Designing a minibinder for a MarR family regulator

How can a small helical protein grip a surface crowded with arginines? Each arginine offers a positive tip for pairing with acids and a hydrocarbon stem for packing. The site on this actinomycete MarR family winged helix-turn-helix transcriptional regulator combines an arginine-rich helix with a C-terminal segment bearing more arginines, prolines and a tryptophan.

Target sequence: MEVTDSVWRIVRSLDAIASLQRRVSADSELGSAALGVLNLAAQSPITPSEAADTLHVRPQSITRAVTDLLSRDLVTRTALDGDGRSYSIALTARGRRARIRFRRTLTDDFLRHLSDWSDEEIHDFASHLARLSNSLSVGPRTPESSEAGSGRTSAGAAPATRGARRPNPWNRS

Starting binder: MTKEEIEAHVKESLEFIREHPEDFSEDTQDEIDSFSEYLEKAHEKSGISDDEFDKLYEAAVKEFKDELKAAAAAN

Here is the predicted structure of the unmutated complex.
């Protein structure tokens, strides 16, 4: 099989997965932008501009998502005095718990579909998919133009591809 | 589950991080999420009121985050 055939299969598979996920989003009252904002704010408080850039969505989609999250008491905002135009968005206590319940619903749904996968297969696929996501987030690079395309930002989340860890107390059940 | 059993498990979890700091030198959001999911499951089994559990939850997650931060600094 040619490598370009394998790449095409990846593209078509991602399209099919996206279509399936739109069909099964019935349990969540939140749109995908709102869930994205919850996930980003879980790591640290964020601005709407940071959310739009990271999620690759239009600013008005973020404004709508933040308005919805505020109305549900899932986030709060604090004006950034030095800017005067921006707000920092952080999770409320309700938002932190709601986000974990959303995460649980999604992972439980996926696990029902992966019951014939081994744990190793799931771990390997998650690792490769994270690597693909990262590659697509970094712009394309010309092979011979090393001085133009060399961005050295090591602040990004490195994939945790370590081998099996000791069992954590919080993962025993 | 009782509140005391949940608090004992929280203490065990914090001690585990202190004993294995090298396992927690990277981005730890997945660990925080897994710990938080344990707390949600424990709440379901406990019968503790939402208001009382919110306090336990927030304190436990804060301690867990602080312990992870200390572990990362030790590396």
């Amino acid at each position: 099989m040619e490598v370009t055939d394998s790449v095409w299969r990846i593209v078509r598979s991602l399209d099919a997965i996206a279509s399936l996920q739109r069909r099964v989003s019935a349990d969540s009252e939140l749109g995908s932008a709102a869930l994205g904002v919850l996930n980003l704010a879980a790591q640290s408080p964020i601005t709407p501009s940071e959310a739009a850039d990271t999620l690759h969505v239009r600013p008005q989609s973020i404004t709508r998502a933040v308005t919805d999250l505020l109305s549900r008491d899932l986030v709060t905002r604090t004006a950034l005095d030095g800017d005067g135009r921006s707000y920092s968005i952080a999770l409320t206590a309700r938002g932190r718990r709601a986000r974990i319940r959303f995460r649980r619903t999604l992972t439980d749904d996926f696990l029902r579909h992966l019951s014939d996968w081994s744990d190793e297969e799931i771990h390997d696929f998650a690792s490769h998919l994270a690597r693909l996501s990262n590659s697509l987030s970094v712009g394309p690079r010309t092979p011979e133009s090393s001085e133009a395309g060399s961005g050295r930002t090591s602040a990004g989340a490195a994939p945790a591809t370590r081998g099996a860890r000791r069992p954590n107390p919080w993962n025993r059940s | 589950m009782t509140k005391e059993e949940i608090e004992a498990h929280v203490k065990e979890s914090l001690e585990f991080i202190r004993e294995h700091p090298e396992d927690f030198s990277e981005d730890t959001q997945d660990e925080i999420d897994s710990f938080s999911e344990y707390l949600e499951k424990a709440h379901e089994k406990s019968g503790i009121s939402d208001d009382e559990f919110d306090k336990l939850y927030e304190a436990a997650v804060k301690e867990f985050k602080d312990e992870l931060k200390a572990a990362a600094a030790a590396n």

The structures and binding effects described here are inferred by computation, and none has been observed experimentally. Every mutation is in the three-helix binder. Each mutant is built from, and compared with, the best design so far, called the incumbent.

Mutant 1. In the binder's second helix, S36 rests against target I100. What does S36M do? Result: It is predicted to bind worse. Methionine touches the same isoleucine and finds no new partner, while binder H9 loses contact with target W170. A hydrophobic neighbour seems to invite a greasier residue, but the longer chain may fit poorly here.

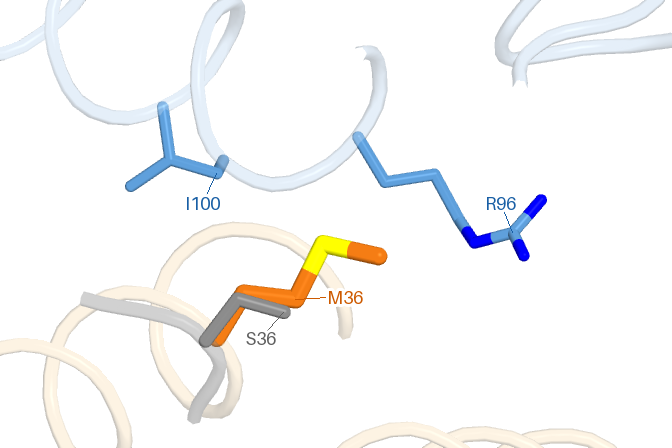
S36M beside target R96 and I100, with the old side chain gray, the new one orange and target residues blue. Dashes in these pictures mark polar contacts in a single prediction; the text follows the consensus of the predictions, so the two can differ.

Mutant 2. Binder E31 hydrogen-bonds to target N168 and W170, D33 pairs with R99 and R103 and touches I100, and Y57 lies against R97. How does E31V+D33F+Y57H fare? Result: It is far less likely to bind, by the model, which finds no reliable placement for it. Removing acids that face both parts of the site is a plausible cause, though no single mutation can be blamed.

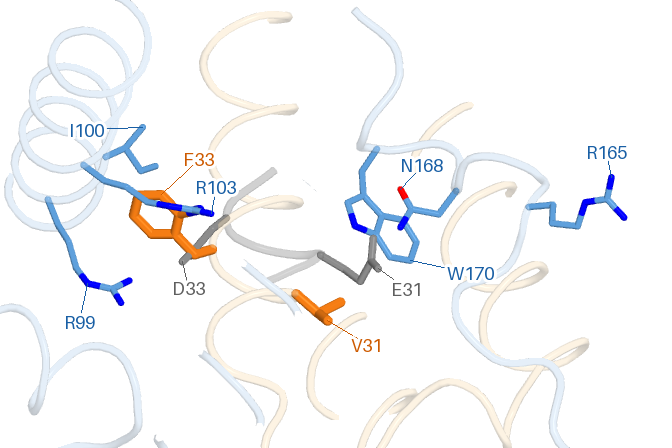
D33F and E31V with target R99, I100, R103, R165, N168 and W170.

Mutant 3. Binder Q29 grazes target A42, Q43 and R99, K41 lies along R104, and F53 contacts R97. What follows from Q29E+K41R+F53W? Result: The set is expected to reduce affinity greatly. E29 gains a salt bridge to R99 and W53 still meets R97, but R41 puts positive charge near R104, and binder H43 loses its hydrogen bond to R97. Repulsion or the larger ring may outweigh the new ion pair.

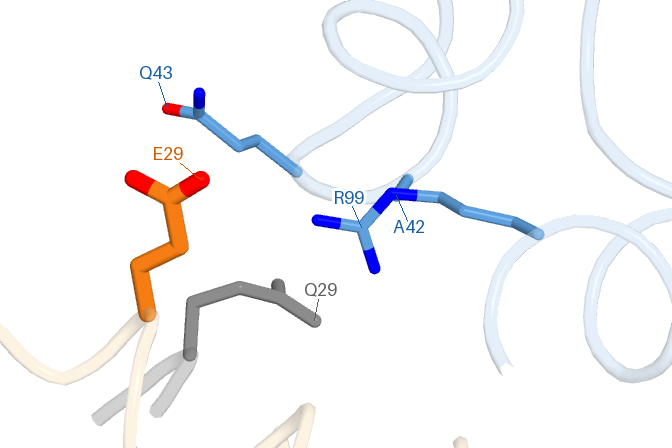
Q29E with target A42, Q43 and R99.

Mutant 4. In the loop after the binder's first helix, E22 pairs with target R166, while S25 and E26 have no lasting partners. What is the effect of E22K+S25A+E26R? Result: Predicted binding is about the same, and the incumbent stays. K22 and A25 make no stable contact, and R26 only brushes target S154. Both the original ion pair and that of binder D23 with R166 disappear, suggesting that these probably exposed salt bridges contribute little.

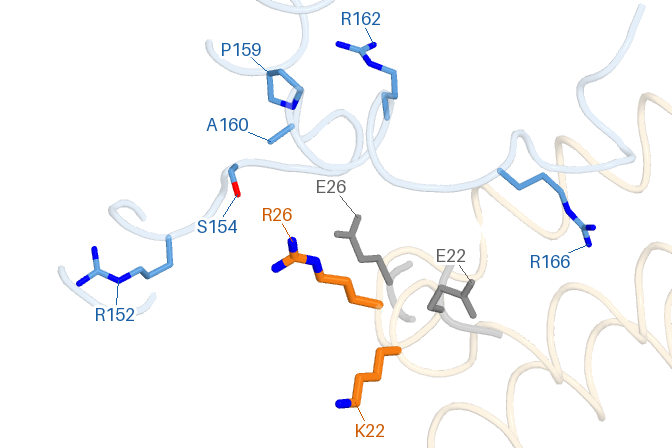
E26R and E22K with target R152, S154, P159, A160, R162 and R166.

Mutant 5. D27, in the same binder loop, has no persistent contact with the target. What happens with D27L? Result: The mutation is predicted to diminish binding. Leucine only skims target R166, and the binder shifts: H9 and E12 leave target P169, while S13 and I17 engage it. The aspartate may help shape the loop or supply useful negative charge from a distance.

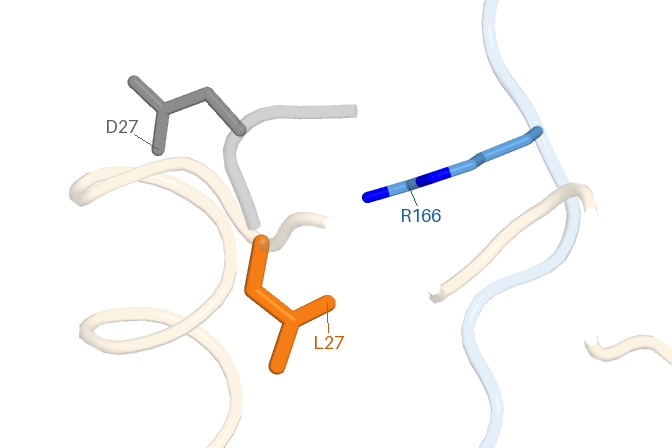
D27L near target R166, with the old binder overlaid on the new pose.

Mutant 6. Y57, in the binder's third helix, lies against target R97. What does removing its hydroxyl with Y57F do? Result: It is expected to enhance affinity, and this mutant becomes the incumbent. Phenylalanine keeps the same contact, so the contacts alone do not explain the gain. Perhaps the ring suits the arginine's stem, while the hydroxyl pays a price for being shielded from water.

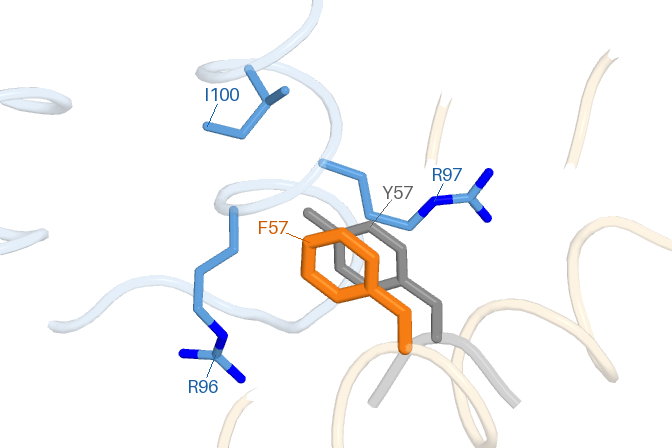
Y57F with target R96, R97 and I100.

Mutant 7. Binder E37 pairs with target R103, E40 with R97 and R101, and E58 with R96. How does E37L+E40D+E58R compare? Result: It is predicted to bind far worse. The binder moves, leaving L37 against R103, D40 paired with R96 and R99, and R58 barely reaching target P45. Binder D33 and S36 both lose their packing on I100. Deleting, shortening and reversing acids together probably spoils the charge match along the target helix.

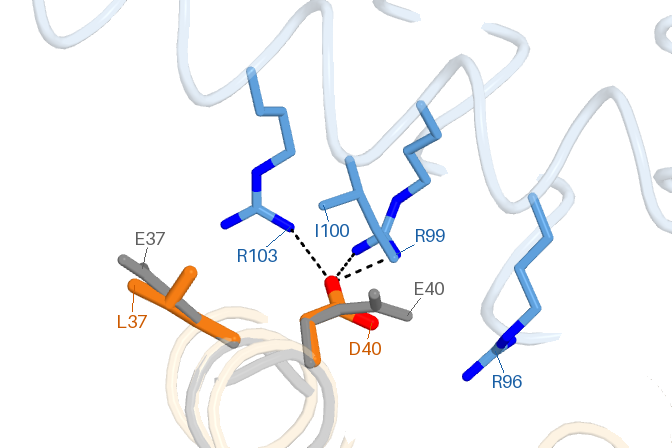
E40D and E37L with target R96, R99, I100 and R103, the old binder overlaid on the new pose.

Mutant 8. In the incumbent, E31 forms a salt bridge with target R166 and a hydrogen bond with W170. What does E31D do? Result: Expected affinity is essentially unchanged, and the mutation is not kept. The shorter acid gives up both interactions and only grazes W170, while the backbone of binder D50 gains a hydrogen bond to target R97. Glutamate's reach appears dispensable here.

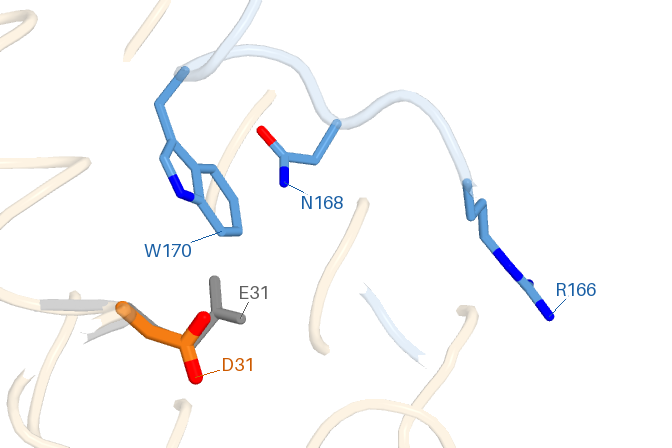
E31D with target R166, N168 and W170.

Mutant 9. F16, in the binder's first helix, nestles against target P167, N168, P169 and W170. How does F16W fare? Result: It is about as likely to bind, by the model, so phenylalanine stays. Tryptophan retains these partners and adds R166, and binder D51 pairs with target R94. Either ring seems able to cover this proline-rich patch.

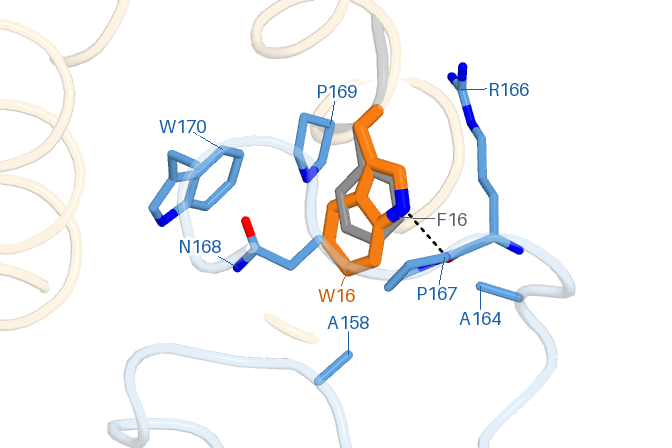
F16W with target R166, P167, N168, P169 and W170, the old binder overlaid on the new pose.

Mutant 10. Binder E40 lies against target R97 and I100 and forms salt bridges with R97 and R101. What follows from E40S? Result: It is predicted to diminish binding sharply. Serine manages a hydrogen bond to target R104 but loses the glutamate's contacts, and binder H43 also lets go of R97. A short, neutral side chain apparently cannot replace an acid set between arginines.

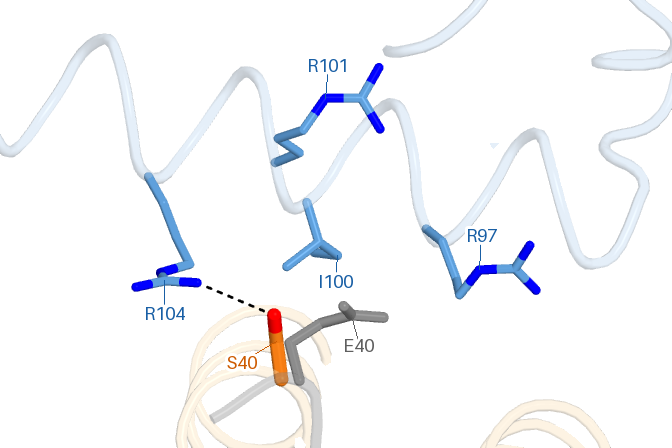
E40S with target R97, I100, R101 and R104.

Mutant 11. Binder E12 touches target P169, F57 meets R97, and F64 contacts W170. What is the effect of E12M+F57Y+F64W? Result: The combination is expected to reduce affinity substantially. M12 stays on P169 and Y57 touches R96 and R97, but W64 has no stable target partner. Binder F16 loses W170, and H9 loses P169. Restoring tyrosine undoes an earlier predicted gain, and disturbed packing around W170 probably adds to the cost.

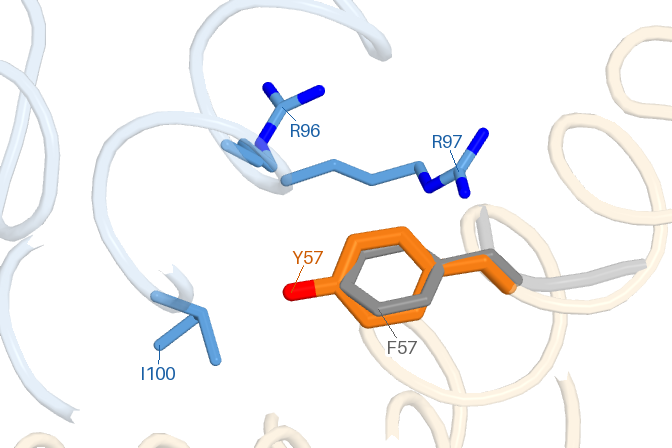
F57Y with target R96, R97 and I100.

Mutant 12. Binder E40 pairs with target R97 and R101 and rests against R97 and I100. What does E40D do by itself? Result: It is predicted to bind worse. Aspartate keeps the salt bridges and the I100 contact and even pairs with R104, but no longer packs along R97. Together with the serine result, this suggests that charge matters here and that glutamate's extra length improves the fit.

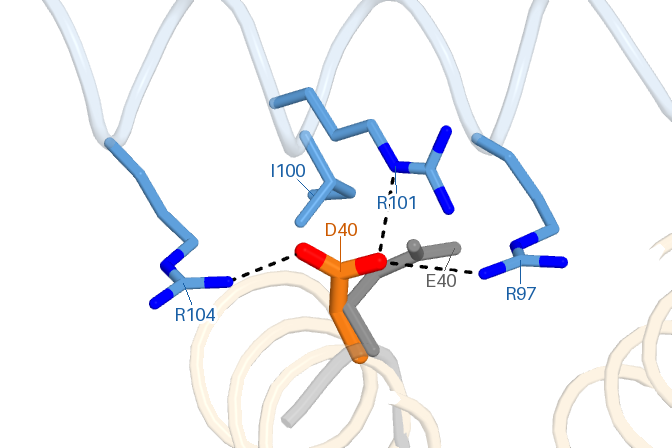
E40D with target R97, I100, R101 and R104.

Mutant 13. Binder E31 engages target R166 and W170, K41 lies against the like-charged R104, and D54 touches A93 and pairs with R97. How does E31D+K41I+D54T compare? Result: It is predicted to boost binding and becomes the incumbent, retaining Y57F. D31 pairs with target R165, I41 rests on R104, and T54 packs against A93 and R97 while hydrogen-bonding to the latter. Binder D50 now forms a salt bridge with R97, although E58 loses its own with R96. Relief of repulsion at position 41 is a plausible reason. E31D alone makes little difference, but the share of each mutation here is unresolved.

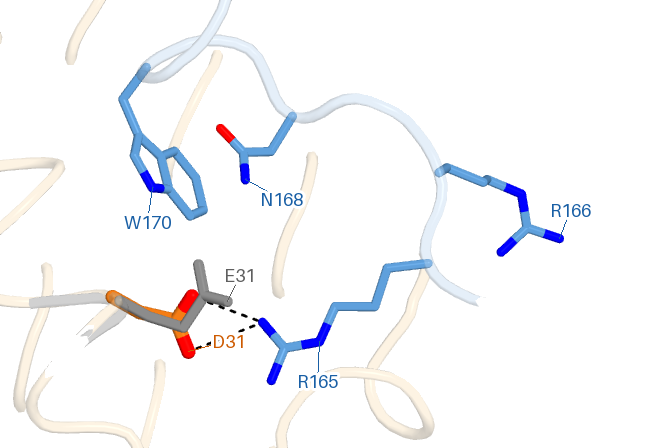
E31D with target R165, R166, N168 and W170.

Mutant 14. The binder's loop residue E26 has no regular partner on the target. What happens with E26L? Result: It is far less likely to bind, by the model, and no dependable complex emerges. The contacts do not explain this. Since arginine is tolerated here in mutant 4, albeit with other changes, an exposed hydrophobic side chain is a likelier problem than the lost negative charge.

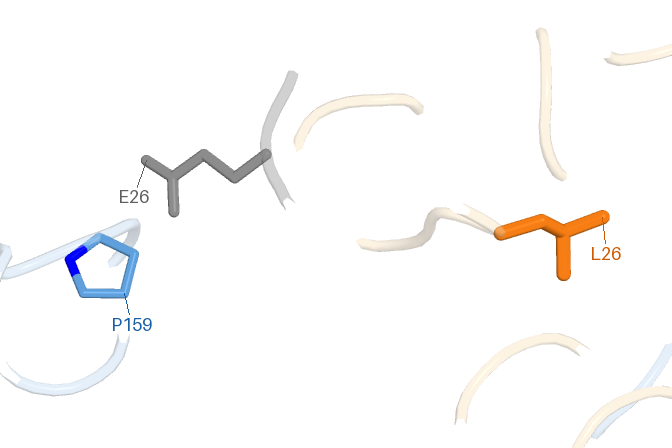
E26L near target P159, with the mutant overlaid on the earlier design's pose.

Mutant 15. E58, in the binder's third helix, touches target A93. What does E58D do? Result: Predicted affinity stays roughly level, so the incumbent remains. Aspartate keeps A93 and pairs with target R96, which no longer has the positive binder K65 nearby. The charge pattern looks tidier, but this region seems indifferent to the acid's length.

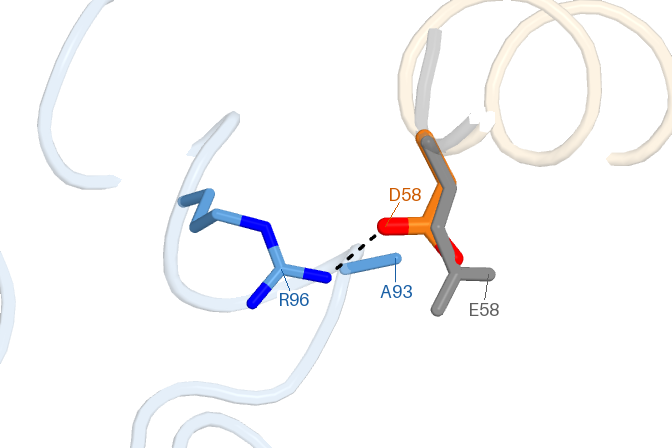
E58D with target A93 and R96.

Mutant 16. Binder E37 forms a salt bridge with target R103 and leans on R104. How does E37Y fare? Result: It is expected to reduce affinity. Tyrosine lies against I100 and R104 but gives up the pairing with R103. Aromatic packing apparently does not repay the loss of charge at this position.

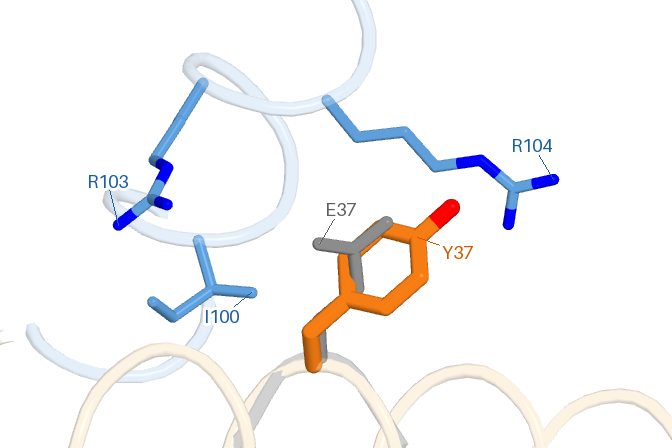
E37Y with target I100, R103 and R104.

Mutant 17. Binder D33 pairs with target R99 and R103 and sits against I100 and R103. What follows from D33W? Result: It is predicted to bind much worse, with no trustworthy docked arrangement. Tryptophan removes the charge and adds bulk, and either could be responsible. The result echoes mutant 2, which also places an aromatic ring here.

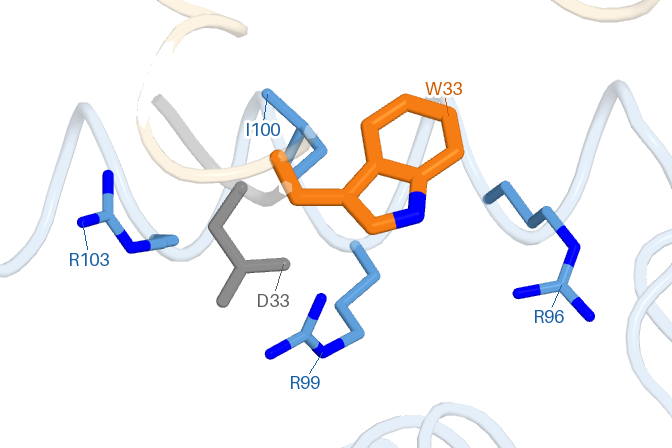
D33W with target R96, R99, I100 and R103, the mutant overlaid on the earlier design's pose.

The best design overall is mutant 13, which carries E31D+K41I+D54T+Y57F. It is predicted to bind far better than the starting binder, and its interface is modelled with confidence.

Final binder: MTKEEIEAHVKESLEFIREHPEDFSEDTQDDIDSFSEYLEIAHEKSGISDDEFTKLFEAAVKEFKDELKAAAAAN

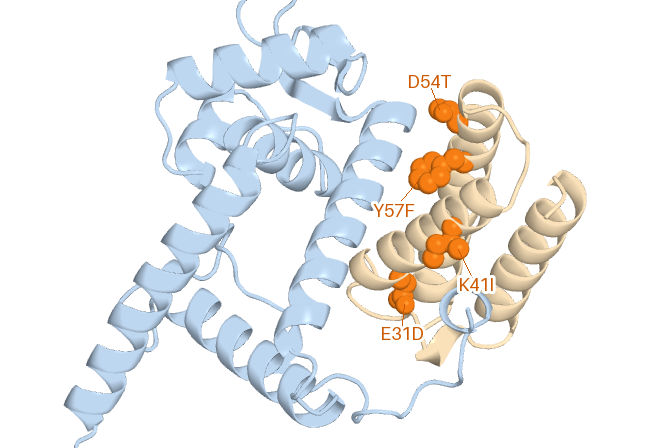
The whole final complex, with the target pale blue, the binder pale orange and side chains that differ from the start as orange spheres.

What does this target want? Along its arginine-rich helix, the predictions favor well-placed binder acids: D33 between target R99 and R103, E37 facing R103, and the full-length E40 reaching R97 and R101. Around them, they favor serine over methionine at binder position 36 and phenylalanine over tyrosine at 57. Isoleucine at 41 and threonine at 54, both lying against arginines, are favored as part of a set with D31.

At the target's C-terminal segment, the modelled grip is largely aromatic and hydrophobic. Binder H9, S13, F16, I17, F24, F35, Y38 and F64 surround target W170, though most are untested individually. Position 16 accepts either phenylalanine or tryptophan, and positions 31 and 58 accept either acid.

The predictions argue against aromatic rings at binder positions 33 and 37, a shorter side chain at 40, and leucine at loop positions 26 and 27, even though the original loop residues make no lasting target contact. They favor charge and side-chain length matched to each arginine over simply adding bulk or salt bridges.